Mutating an antibody Fv against RcoM

The starting design is an antibody Fv modelled against RcoM, a CO-responsive transcriptional regulator from Rhodospirillum rubrum. It lies across strands and loops of the HTH LytTR-type domain. All structures and binding effects described here are computed predictions, with no laboratory measurement behind them.

Target: VPLGLGETTEFVDTAGVIYLEADGHYSRVHTAFGHSFCPLALAELERRLDPDQFLRVHRSYIVALAHVRAFRKRESGGLLVMDTGAGDLVPIGRAQVTRLRGLLAI

Starting design: VH: QVQLVQSGAEVKKPGSSVKVSCKASGGSFEHHPIHWVRQAPGQGLEWMGGILPLEDRIDYNQRFKGRVTITADESTSTAYMELSSLRSEDTAVYYCARPVGTSFEGPAFDYWGQGTLVTVSS VL: DIVMTQTPLSLSVTPGQPASISCRSSQSLLSDKGITLLHWYLQKPGQSPQLLIYFASKRESGVPDRFSGSGSGTDFTLKISRVEAEDVGVYYCMQTLQLPLTFGQGTKLEIK

This is the structural model for those sequences.
Amino acid sequence: VPLGLGETTEFVDTAGVIYLEADGHYSRVHTAFGHSFCPLALAELERRLDPDQFLRVHRSYIVALAHVRAFRKRESGGLLVMDTGAGDLVPIGRAQVTRLRGLLAI
Amino acid sequence: QVQLVQSGAEVKKPGSSVKVSCKASGGSFEHHPIHWVRQAPGQGLEWMGGILPLEDRIDYNQRFKGRVTITADESTSTAYMELSSLRSEDTAVYYCARPVGTSFEGPAFDYWGQGTLVTVSS
Amino acid sequence: DIVMTQTPLSLSVTPGQPASISCRSSQSLLSDKGITLLHWYLQKPGQSPQLLIYFASKRESGVPDRFSGSGSGTDFTLKISRVEAEDVGVYYCMQTLQLPLTFGQGTKLEIK
């Protein structure tokens, strides 16, 4: 089901999105089954996406909260283990760790 | 878009060392692995090793044990591969490559450098 | 080490005819997450390798739909439904299930 991201149904079904990555003026969408191109920058995506479902965790990354499999605490922020097939890691800054823990009730 | 630009061709004598650079642009350098793959003339591809700064991880193909050193400089977004004790069979094109995702193994390599020819003259 | 074996090693094809390249691994490439970690590359003459197919069957962006990948476990196939002149080069399969990462020995495709 497209959400305010899609200019076409081929671009993004937000239900399958695991995380989004900055790619110059555009973004790359990561899903369990691969990756695809999004013509919107992360700043625009952050404004359009539901903040109860998505969190900007780094200047280069937005994650789908439902697809965060694990959190590894580090001295400076942490690493999120994403529910991609390869188990991609996404860094999270110190400022966002507290917010993530509140949103995931951990 | 991510681009990987490698240093120029080199001619080396047996017993010396070579250090090839791979400068990444268009993305977060420290979050993605950089792998090194070589190709001897007329032959196939051989993985040498890789580095992932995000996890402080470096792994080598045991076939190059003790001769290859892979490093990264995050401030310049540049990875390096140094091969020591060069032999004539080390004549090859050396590629750096990066997967789309952030995992060291699992993803395919979507971005490749242009390759660096290292010729070891005997 | 996982050994990757390609057949044939060389293939000469008339433009417009199909081509099929086989890759066999010495052990299953299915990960514990249910994803098959087998990829296909094309190296055109004088160029770096380029990704064609990832996860056995997924076409990389910009790759023509005449390319398709299939297979599971240890047996994989790359098919080109109608070969074009631009398809000339060497095709490699690669596994990324475990270190060391390994490639097949390559299949050279030529135009008759």
């Amino acid at each position: 089901v497209p959400l305010g991201l899609g200019e076409t149904t081929e671009f993004v079904d937000t239900a399958g999105v695991i995380y989004l990555e900055a790619d110059g003026h555009y973004s790359r969408v990561h899903t369990a089954f691969g990756h695809s191109f999004c013509p919107l920058a992360l700043a625009e995506l952050e404004r359009r996406l539901d903040p109860d479902q998505f969190l900007r965790v780094h200047r280069s990354y937005i994650v789908a909260l439902a697809h965060v499999r694990a959190f590894r605490k580090r001295e400076s922020g942490g690493l999120l283990v994403m529910d991609t097939g390869a188990g991609d890691l996404v860094p999270i800054g110190r400022a966002q760790v507290t917010r993530l823990r509140g949103l995931l009730a951990i | 878009q991510v681009q990987l630009v490698q240093s120029g061709a080199e001619v080396k004598k047996p017993g010396s060392s070579v250090k090839v650079s791979c400068k990444a642009s268009g993305g977060s350098f420290e979050h993605h692995p950089i792998h090194w793959v070589r190709q001897a003339p007329g032959q196939g591809l051989e993985w040498m090793g890789g580095i992932l700064p995000l996890e402080d991880r470096i792994d080598y193909n045991q076939r190059f044990k003790g001769r290859v050193t892979i490093t990264a400089d995050e401030s310049t977004s540049t990875a390096y591969m140094e091969l020591s004790s060069l032999r004539s069979e080390d004549t090859a094109v050396y590629y750096c490559a990066r997967p789309v995702g952030t995992s060291f193994e699992g993803p395919a390599f979507d971005y490749w450098g242009q390759g660096t020819l290292v010729t070891v003259s005997s | 080490d996982i050994v990757m074996t390609q057949t044939p090693l060389s293939l000469s094809v008339t433009p417009g005819q199909p081509a099929s390249i086989s890759c066999r691994s010495s052990q299953s490439l299915l990960s514990d997450k249910g994803i098959t970690l087998l990829h296909w590359y094309l190296q055109k003459p004088g160029q770096s390798p380029q990704l064609l197919i990832y996860f056995a069957s997924k076409r990389e962006s910009g790759v023509p739909d005449r390319f398709s990948g299939s297979g599971s476990g240890t047996d994989f196939t790359l098919k080109i439904s109608r070969v074009e002149a631009e398809d000339v080069g060497v095709y490699y399969c690669m596994q990324t299930l475990q270190l060391p990462l390994t490639f097949g020995q390559g299949t050279k495709l030529e135009i008759k």

Binder residues carry VH or VL, and unprefixed residues belong to the target. Numbering runs sequentially along each chain and follows no antibody scheme.

VH H31 rests against H58, Y61 and P91, VH L54 covers L79 and P91, and VH E55 forms a salt bridge with R72. In CDR-H3, VH V100 lies against R28 and H35, while VH T102 and VH S103 hydrogen-bond to the stretch from A86 to L89. VL I35 touches G85, and VL Y54, VL K58 and VL E60 meet F33 through H35. This design is the first baseline, the best so far, on which each step builds.

1. VH takes H to Y at position 31 and G to S at position 101. The design ranks about level with the baseline, which stays. The tyrosine keeps P91 but gives up H58 and Y61, while the serine adds a hydrogen bond to D88. Loss and gain may cancel.

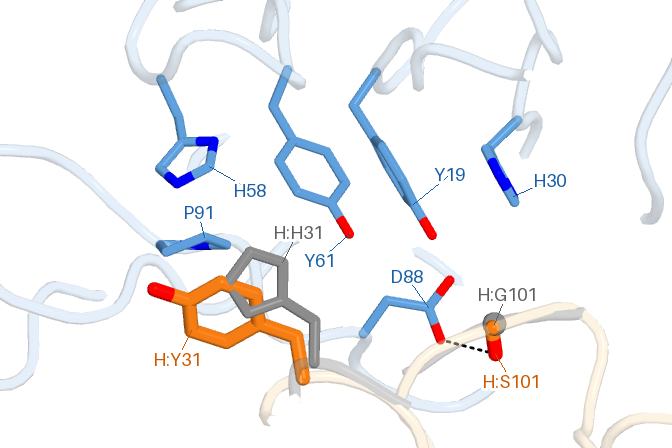
VH H to Y at position 31 and G to S at position 101 near Y61, D88 and P91, with old side chains gray, new ones orange and target residues blue. The close-ups each come from a single predicted structure, whose polar contacts are dashed; the discussion ignores those that don't recur across predictions.

2. Two VH mutations, G to T at position 101 and T to N at position 102, leave the ranking about the same and are not kept. The threonine settles against H30 and D88. The asparagine retains the hydrogen bond to the L89 backbone, and reaches Y61 with another. Extra contacts evidently need not strengthen predicted binding.

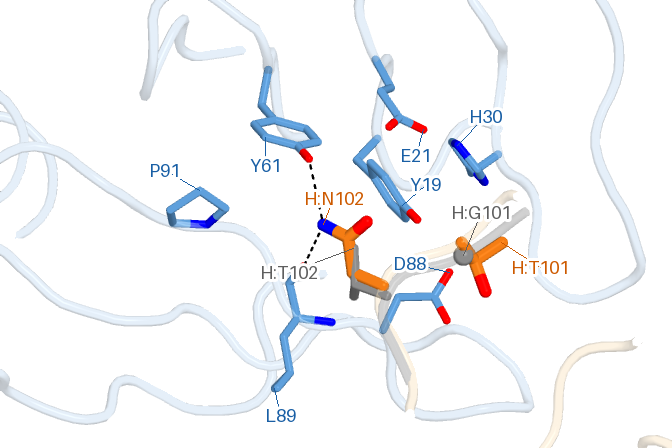
VH G to T at position 101 and T to N at position 102, with H30, Y61, D88 and L89.

3. With V to Y at position 100 and T to D at position 102 in VH, the design scores far below the baseline. The model cannot place the binder reliably, so no new contacts can explain this. Added bulk near H35 or a negative charge near D88 could be responsible, but both are guesses.

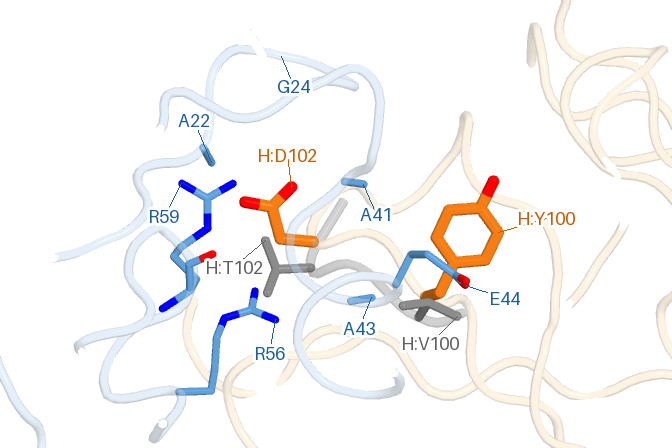
VH V to Y at position 100 and T to D at position 102, with the old binder overlaid on the new pose near E44, R56 and R59.

4. VH D to E at position 110 accompanies VL I to L at position 35. The pair ranks higher and becomes the baseline. Where aspartate only grazes H35, the longer glutamate forms a salt bridge with R28. Leucine keeps G85 and also meets F33, a natural hydrophobic partner. Either mutation could supply the gain.

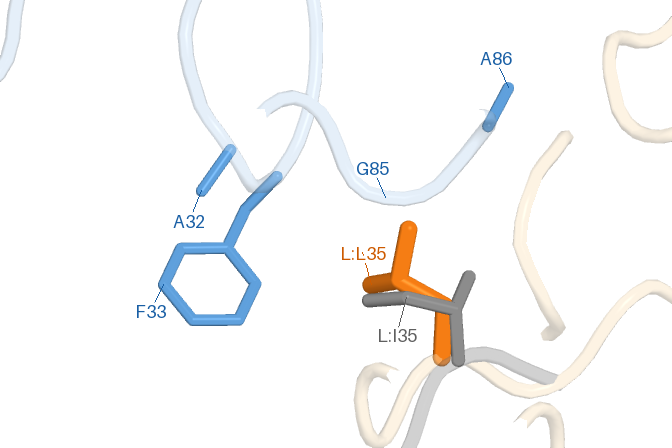
VL I to L at position 35, beside F33 and G85.

5. This step combines VH S to K at position 103 with VL K to Y at position 33, and scores below the baseline. The new lysine lies along A86 to D88 without serine's hydrogen bonds. The tyrosine removes a positive charge near R69, which looks helpful, but the lost bonds may outweigh that relief.

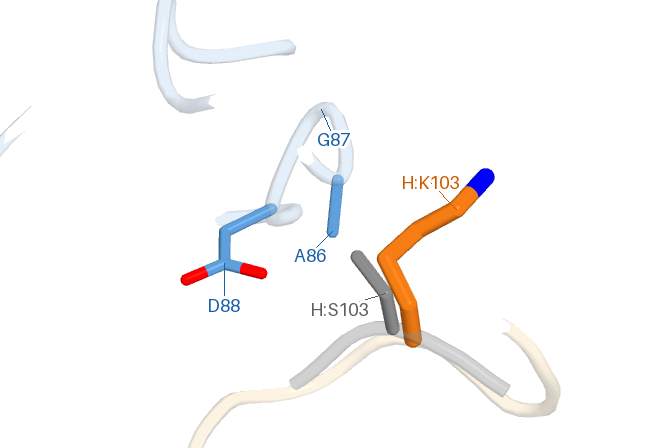
VH S to K at position 103, beside A86, G87 and D88.

6. VH T to N at position 102 returns, with VL K to Y at position 58. The design ranks lower. Asparagine again reaches Y61, and tyrosine leans on F33 as lysine does. These local contacts do not explain the drop, though elsewhere VH S28 and VH S103 lose hydrogen bonds to S60 and D88, respectively.

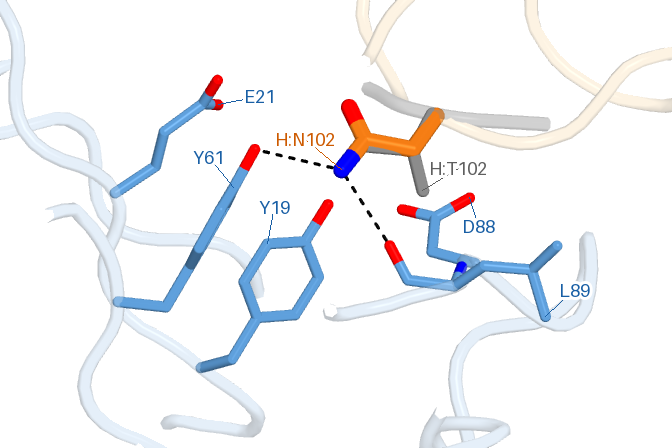
VH T to N at position 102, near Y61, D88 and L89.

7. The mutations are VH E to Y at position 55 and VL L to Y at position 35, and the result scores far below the baseline. VH Y55 trades the R72 salt bridge for contact with L79. VL Y35 adds hydrogen bonds to the backbone of A32 and G85. Losing the charge pair is a plausible cost, although the bulkier VL residue may contribute too.

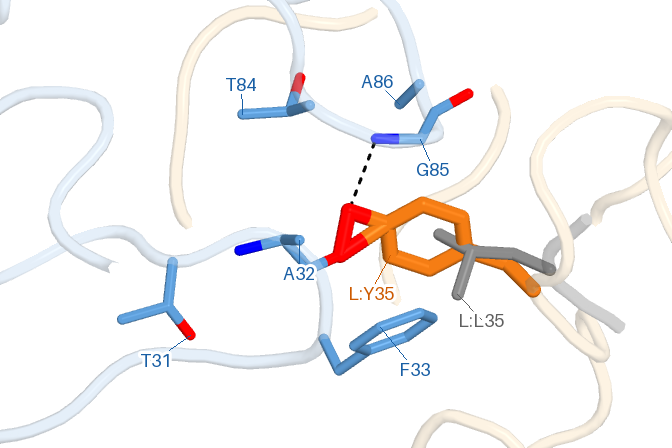
VL L to Y at position 35, among A32, F33, T84 and G85.

8. In VH, V to S at position 100 and G to H at position 106 roughly tie with the baseline, which stands. Serine stays against H35 and adds a hydrogen bond that valine's side chain cannot make. Histidine meets A86 as VH P107 leaves it, so the interface seems mainly to exchange contacts.

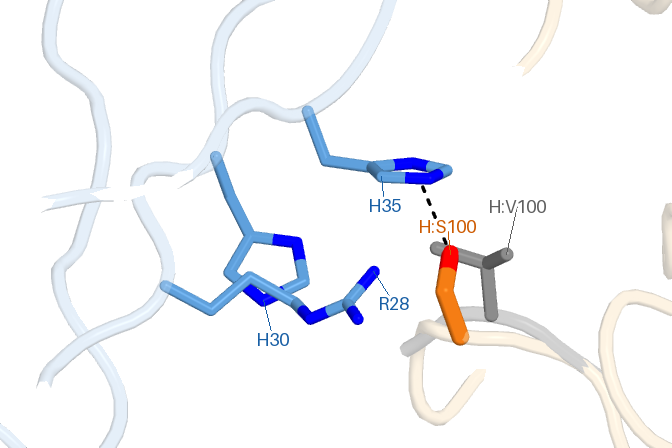
VH V to S at position 100, near R28, H30 and H35.

9. VL receives K to D at position 33 and L to K at position 35, and the design ranks far lower. Aspartate ends the like-charge encounter with R69. The new lysine bonds to the A32 backbone but loses F33, as does VL F55. Putting a charge where leucine meets an aromatic ring may be the larger effect.

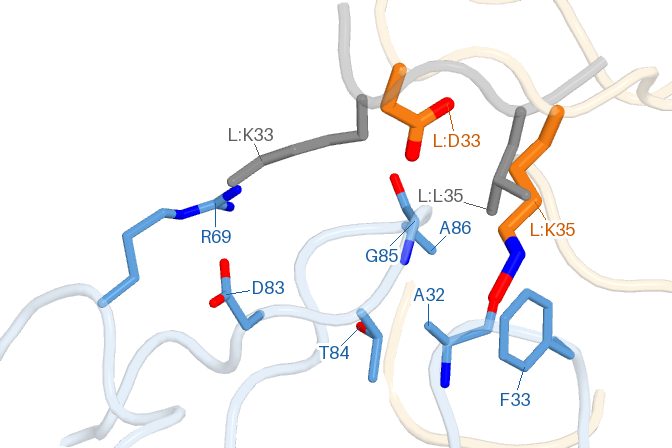
VL K to D at position 33 and L to K at position 35, with A32, F33, R69 and G85.

10. Pairing VH E to L at position 105 with VL L to Y at position 35 gives a design that scores below the baseline. VH position 105 has little contact either way. The tyrosine bonds to the target backbone again, but VH S103 loses its hydrogen bond to A86 and VH P107 leaves that residue. The large ring may disturb its neighbors' fit.

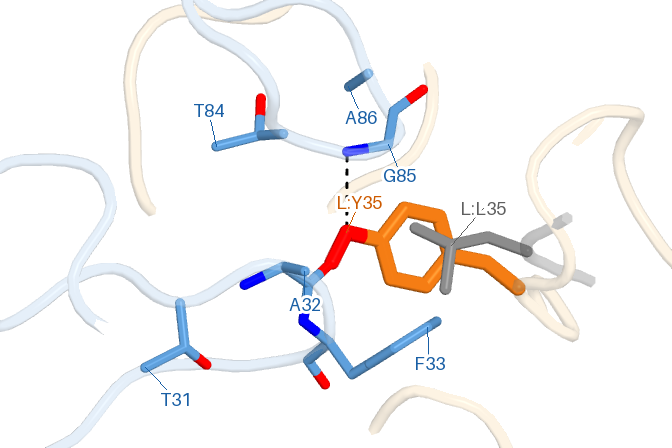
VL L to Y at position 35, with A32, F33, G85 and A86.

11. VH takes H to L at position 31 and E to D at position 110. The ranking is essentially unchanged, and the baseline holds. Leucine keeps only P91 from histidine's partners. Aspartate preserves the salt bridge to R28 here, so glutamate's extra length is not always needed to reach it.

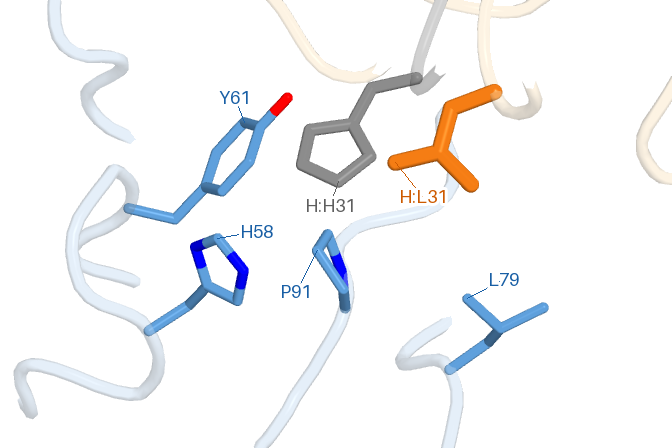
VH H to L at position 31, near H58, Y61 and P91.

12. With VH H to S at position 31 and T to G at position 102, the design scores far above the baseline and replaces it. Serine lets go of H58 but retains P91 and the hydrogen bond to Y61. Glycine bonds to L89 backbone to backbone, and VH L54 gains V90. Smaller residues may let the loops seat better against this strand, though their separate shares are unknown.

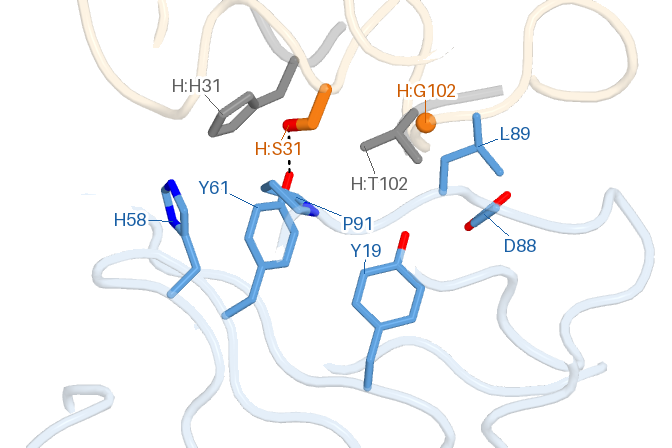
VH H to S at position 31 and T to G at position 102, with Y61, L89 and P91.

13. Next come V to Y at position 100 and E to D at position 110, both in VH. Together they rank lower. Tyrosine touches H35 as valine does, and aspartate still pairs with R28, so the contacts offer no clear reason.

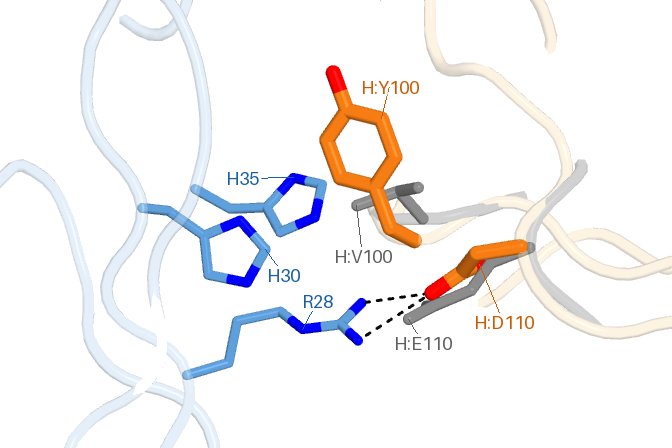
VH V to Y at position 100 and E to D at position 110, beside R28, H30 and H35.

14. VH S to V at position 31 and V to S at position 100 score far below the baseline. Valine has no hydroxyl and loses Y61, while the new serine only brushes H35. VH H32 also loses E21, and VH L54 slips off L89 and V90. Since serine at VH position 100 is tolerated in step 8, the branched valine is the likelier cause.

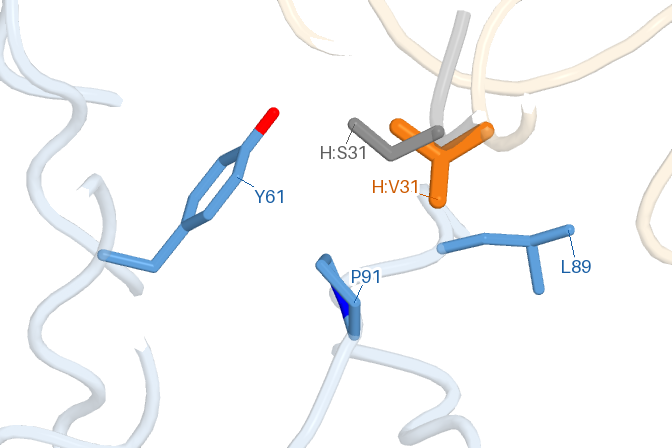
VH S to V at position 31, near Y61, L89 and P91.

15. VH S to T at position 28 now accompanies V to S at position 100. The design ranks slightly higher and becomes the baseline. Threonine turns a glancing contact into a hydrogen bond with S60 and, with its extra methyl group, rests against Y61. VH S100 makes little contact, which suggests that the threonine provides the small gain.

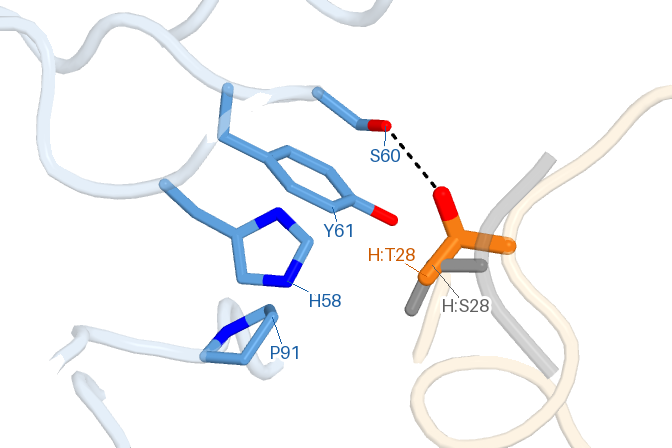
VH S to T at position 28, beside H58, S60 and Y61.

16. Combining VH E to D at position 110 with VL Y to T at position 54 ranks lower. This time aspartate fails to bridge to R28. The short threonine loses the framework tyrosine's hold on G34 and H35, including a hydrogen bond to the H35 backbone. Either loss could weaken predicted binding.

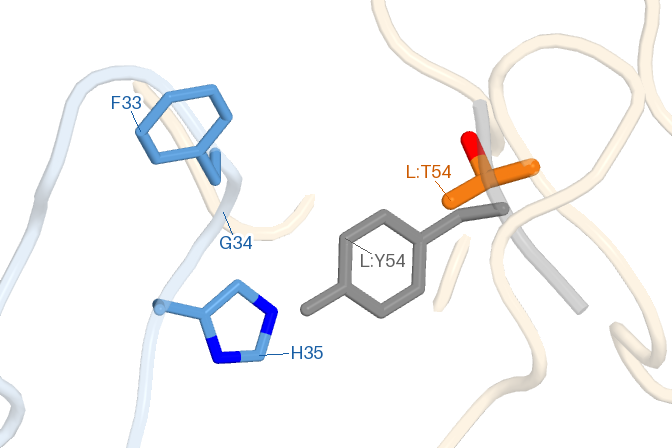
VL Y to T at position 54, near F33, G34 and H35.

17. VH receives S to D at position 100 and S to Y at position 103, and the result scores far below the baseline. Aspartate gains a salt bridge to R28 and a hydrogen bond to H35, but sits close to the negative E21. Tyrosine touches A86 and G87 without serine's bond to the A86 backbone. Repulsion, the missing bond or both may outweigh the gains.

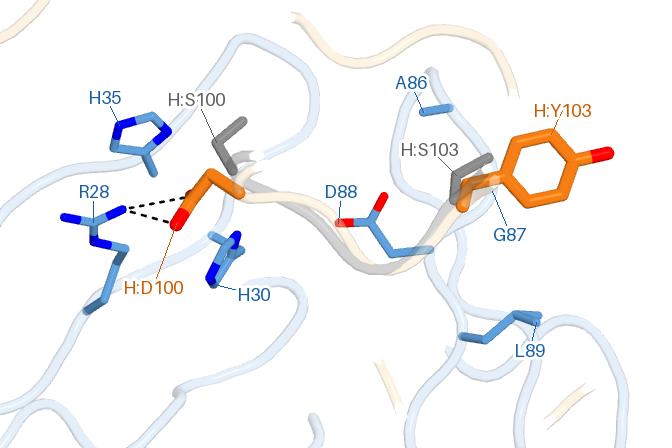
VH S to D at position 100 and S to Y at position 103, with R28, H35, A86 and G87.

18. After VH T to S at position 28 and VL L to N at position 35, the design ranks lower. Serine loses the S60 hydrogen bond and merely skims Y61. Asparagine exchanges contact with G85 for a bond to the A32 backbone. As with tyrosine and lysine there, that bond brings no evident benefit.

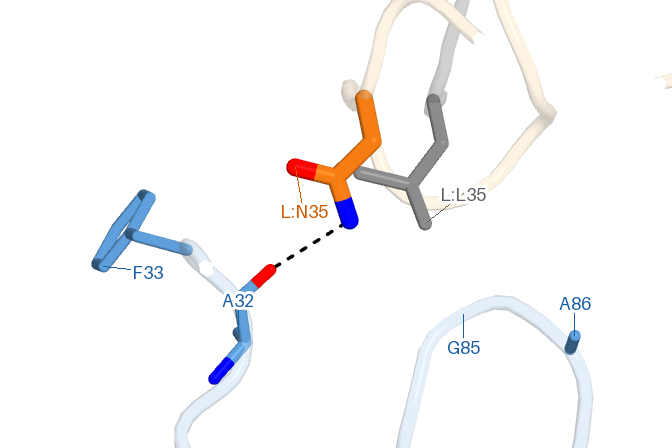
VL L to N at position 35, among A32, F33 and G85.

19. VH S to Y at position 100 and P to S at position 107 rank about even with the baseline, which is retained. Tyrosine makes fuller contact with H35, while serine loosens proline's contact with A86. The two effects may offset each other.

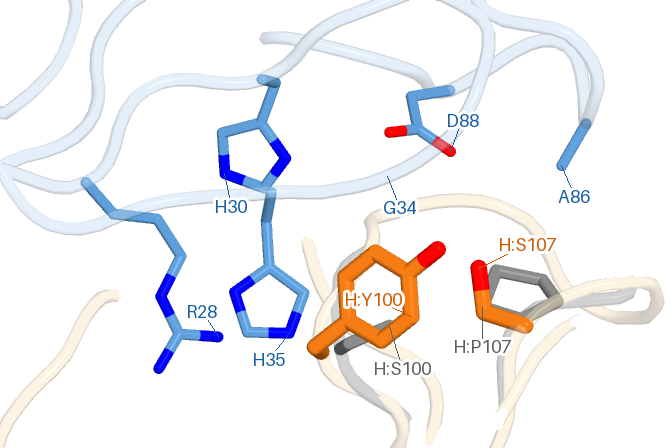
VH S to Y at position 100 and P to S at position 107, with H35, A86 and D88.

The best design is the baseline from step 15, which ranks far higher than the start and has a confidently predicted interface. It carries VH T28, VH S31, VH S100, VH G102, VH E110 and VL L35.

Final design: VH: QVQLVQSGAEVKKPGSSVKVSCKASGGTFESHPIHWVRQAPGQGLEWMGGILPLEDRIDYNQRFKGRVTITADESTSTAYMELSSLRSEDTAVYYCARPSGGSFEGPAFEYWGQGTLVTVSS VL: DIVMTQTPLSLSVTPGQPASISCRSSQSLLSDKGLTLLHWYLQKPGQSPQLLIYFASKRESGVPDRFSGSGSGTDFTLKISRVEAEDVGVYYCMQTLQLPLTFGQGTKLEIK

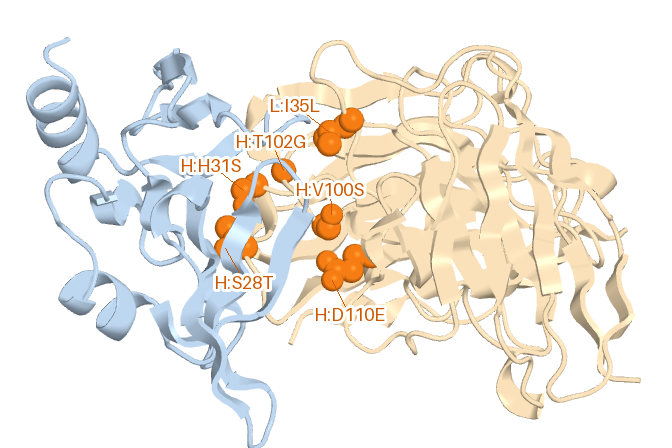
The final complex, with the target pale blue, the binder pale orange and side chains that differ from the start as orange spheres.

Because the mutations come in pairs, preferences at single positions remain inferences. The predictions most clearly favor small residues facing Y61 and the strand from L89 to P91: serine at VH position 31 together with glycine at VH position 102. Threonine at VH position 28 appears to add a little. Nearby, VH L54 supplies hydrophobic contact, while the acidic VH E55 and VH D56 pair with R72 and R74.

Elsewhere, the predictions favor an acid at VH position 110, where glutamate reaches R28 more consistently than aspartate, and a small hydrogen-bonding residue at VH position 103 for the A86 backbone. In VL, they favor leucine at position 35 against G85 and tyrosine at position 54 against G34 and H35.

The choices to avoid, judging by the lower-ranking designs, are valine at VH position 31, aspartate at VH position 100 or 102, bulk at VH position 103, polar or charged replacements at VL position 35, and loss of the R72 salt bridge. On this surface, modelled binding seems to depend more on side chains of suitable size and charge than on added contacts.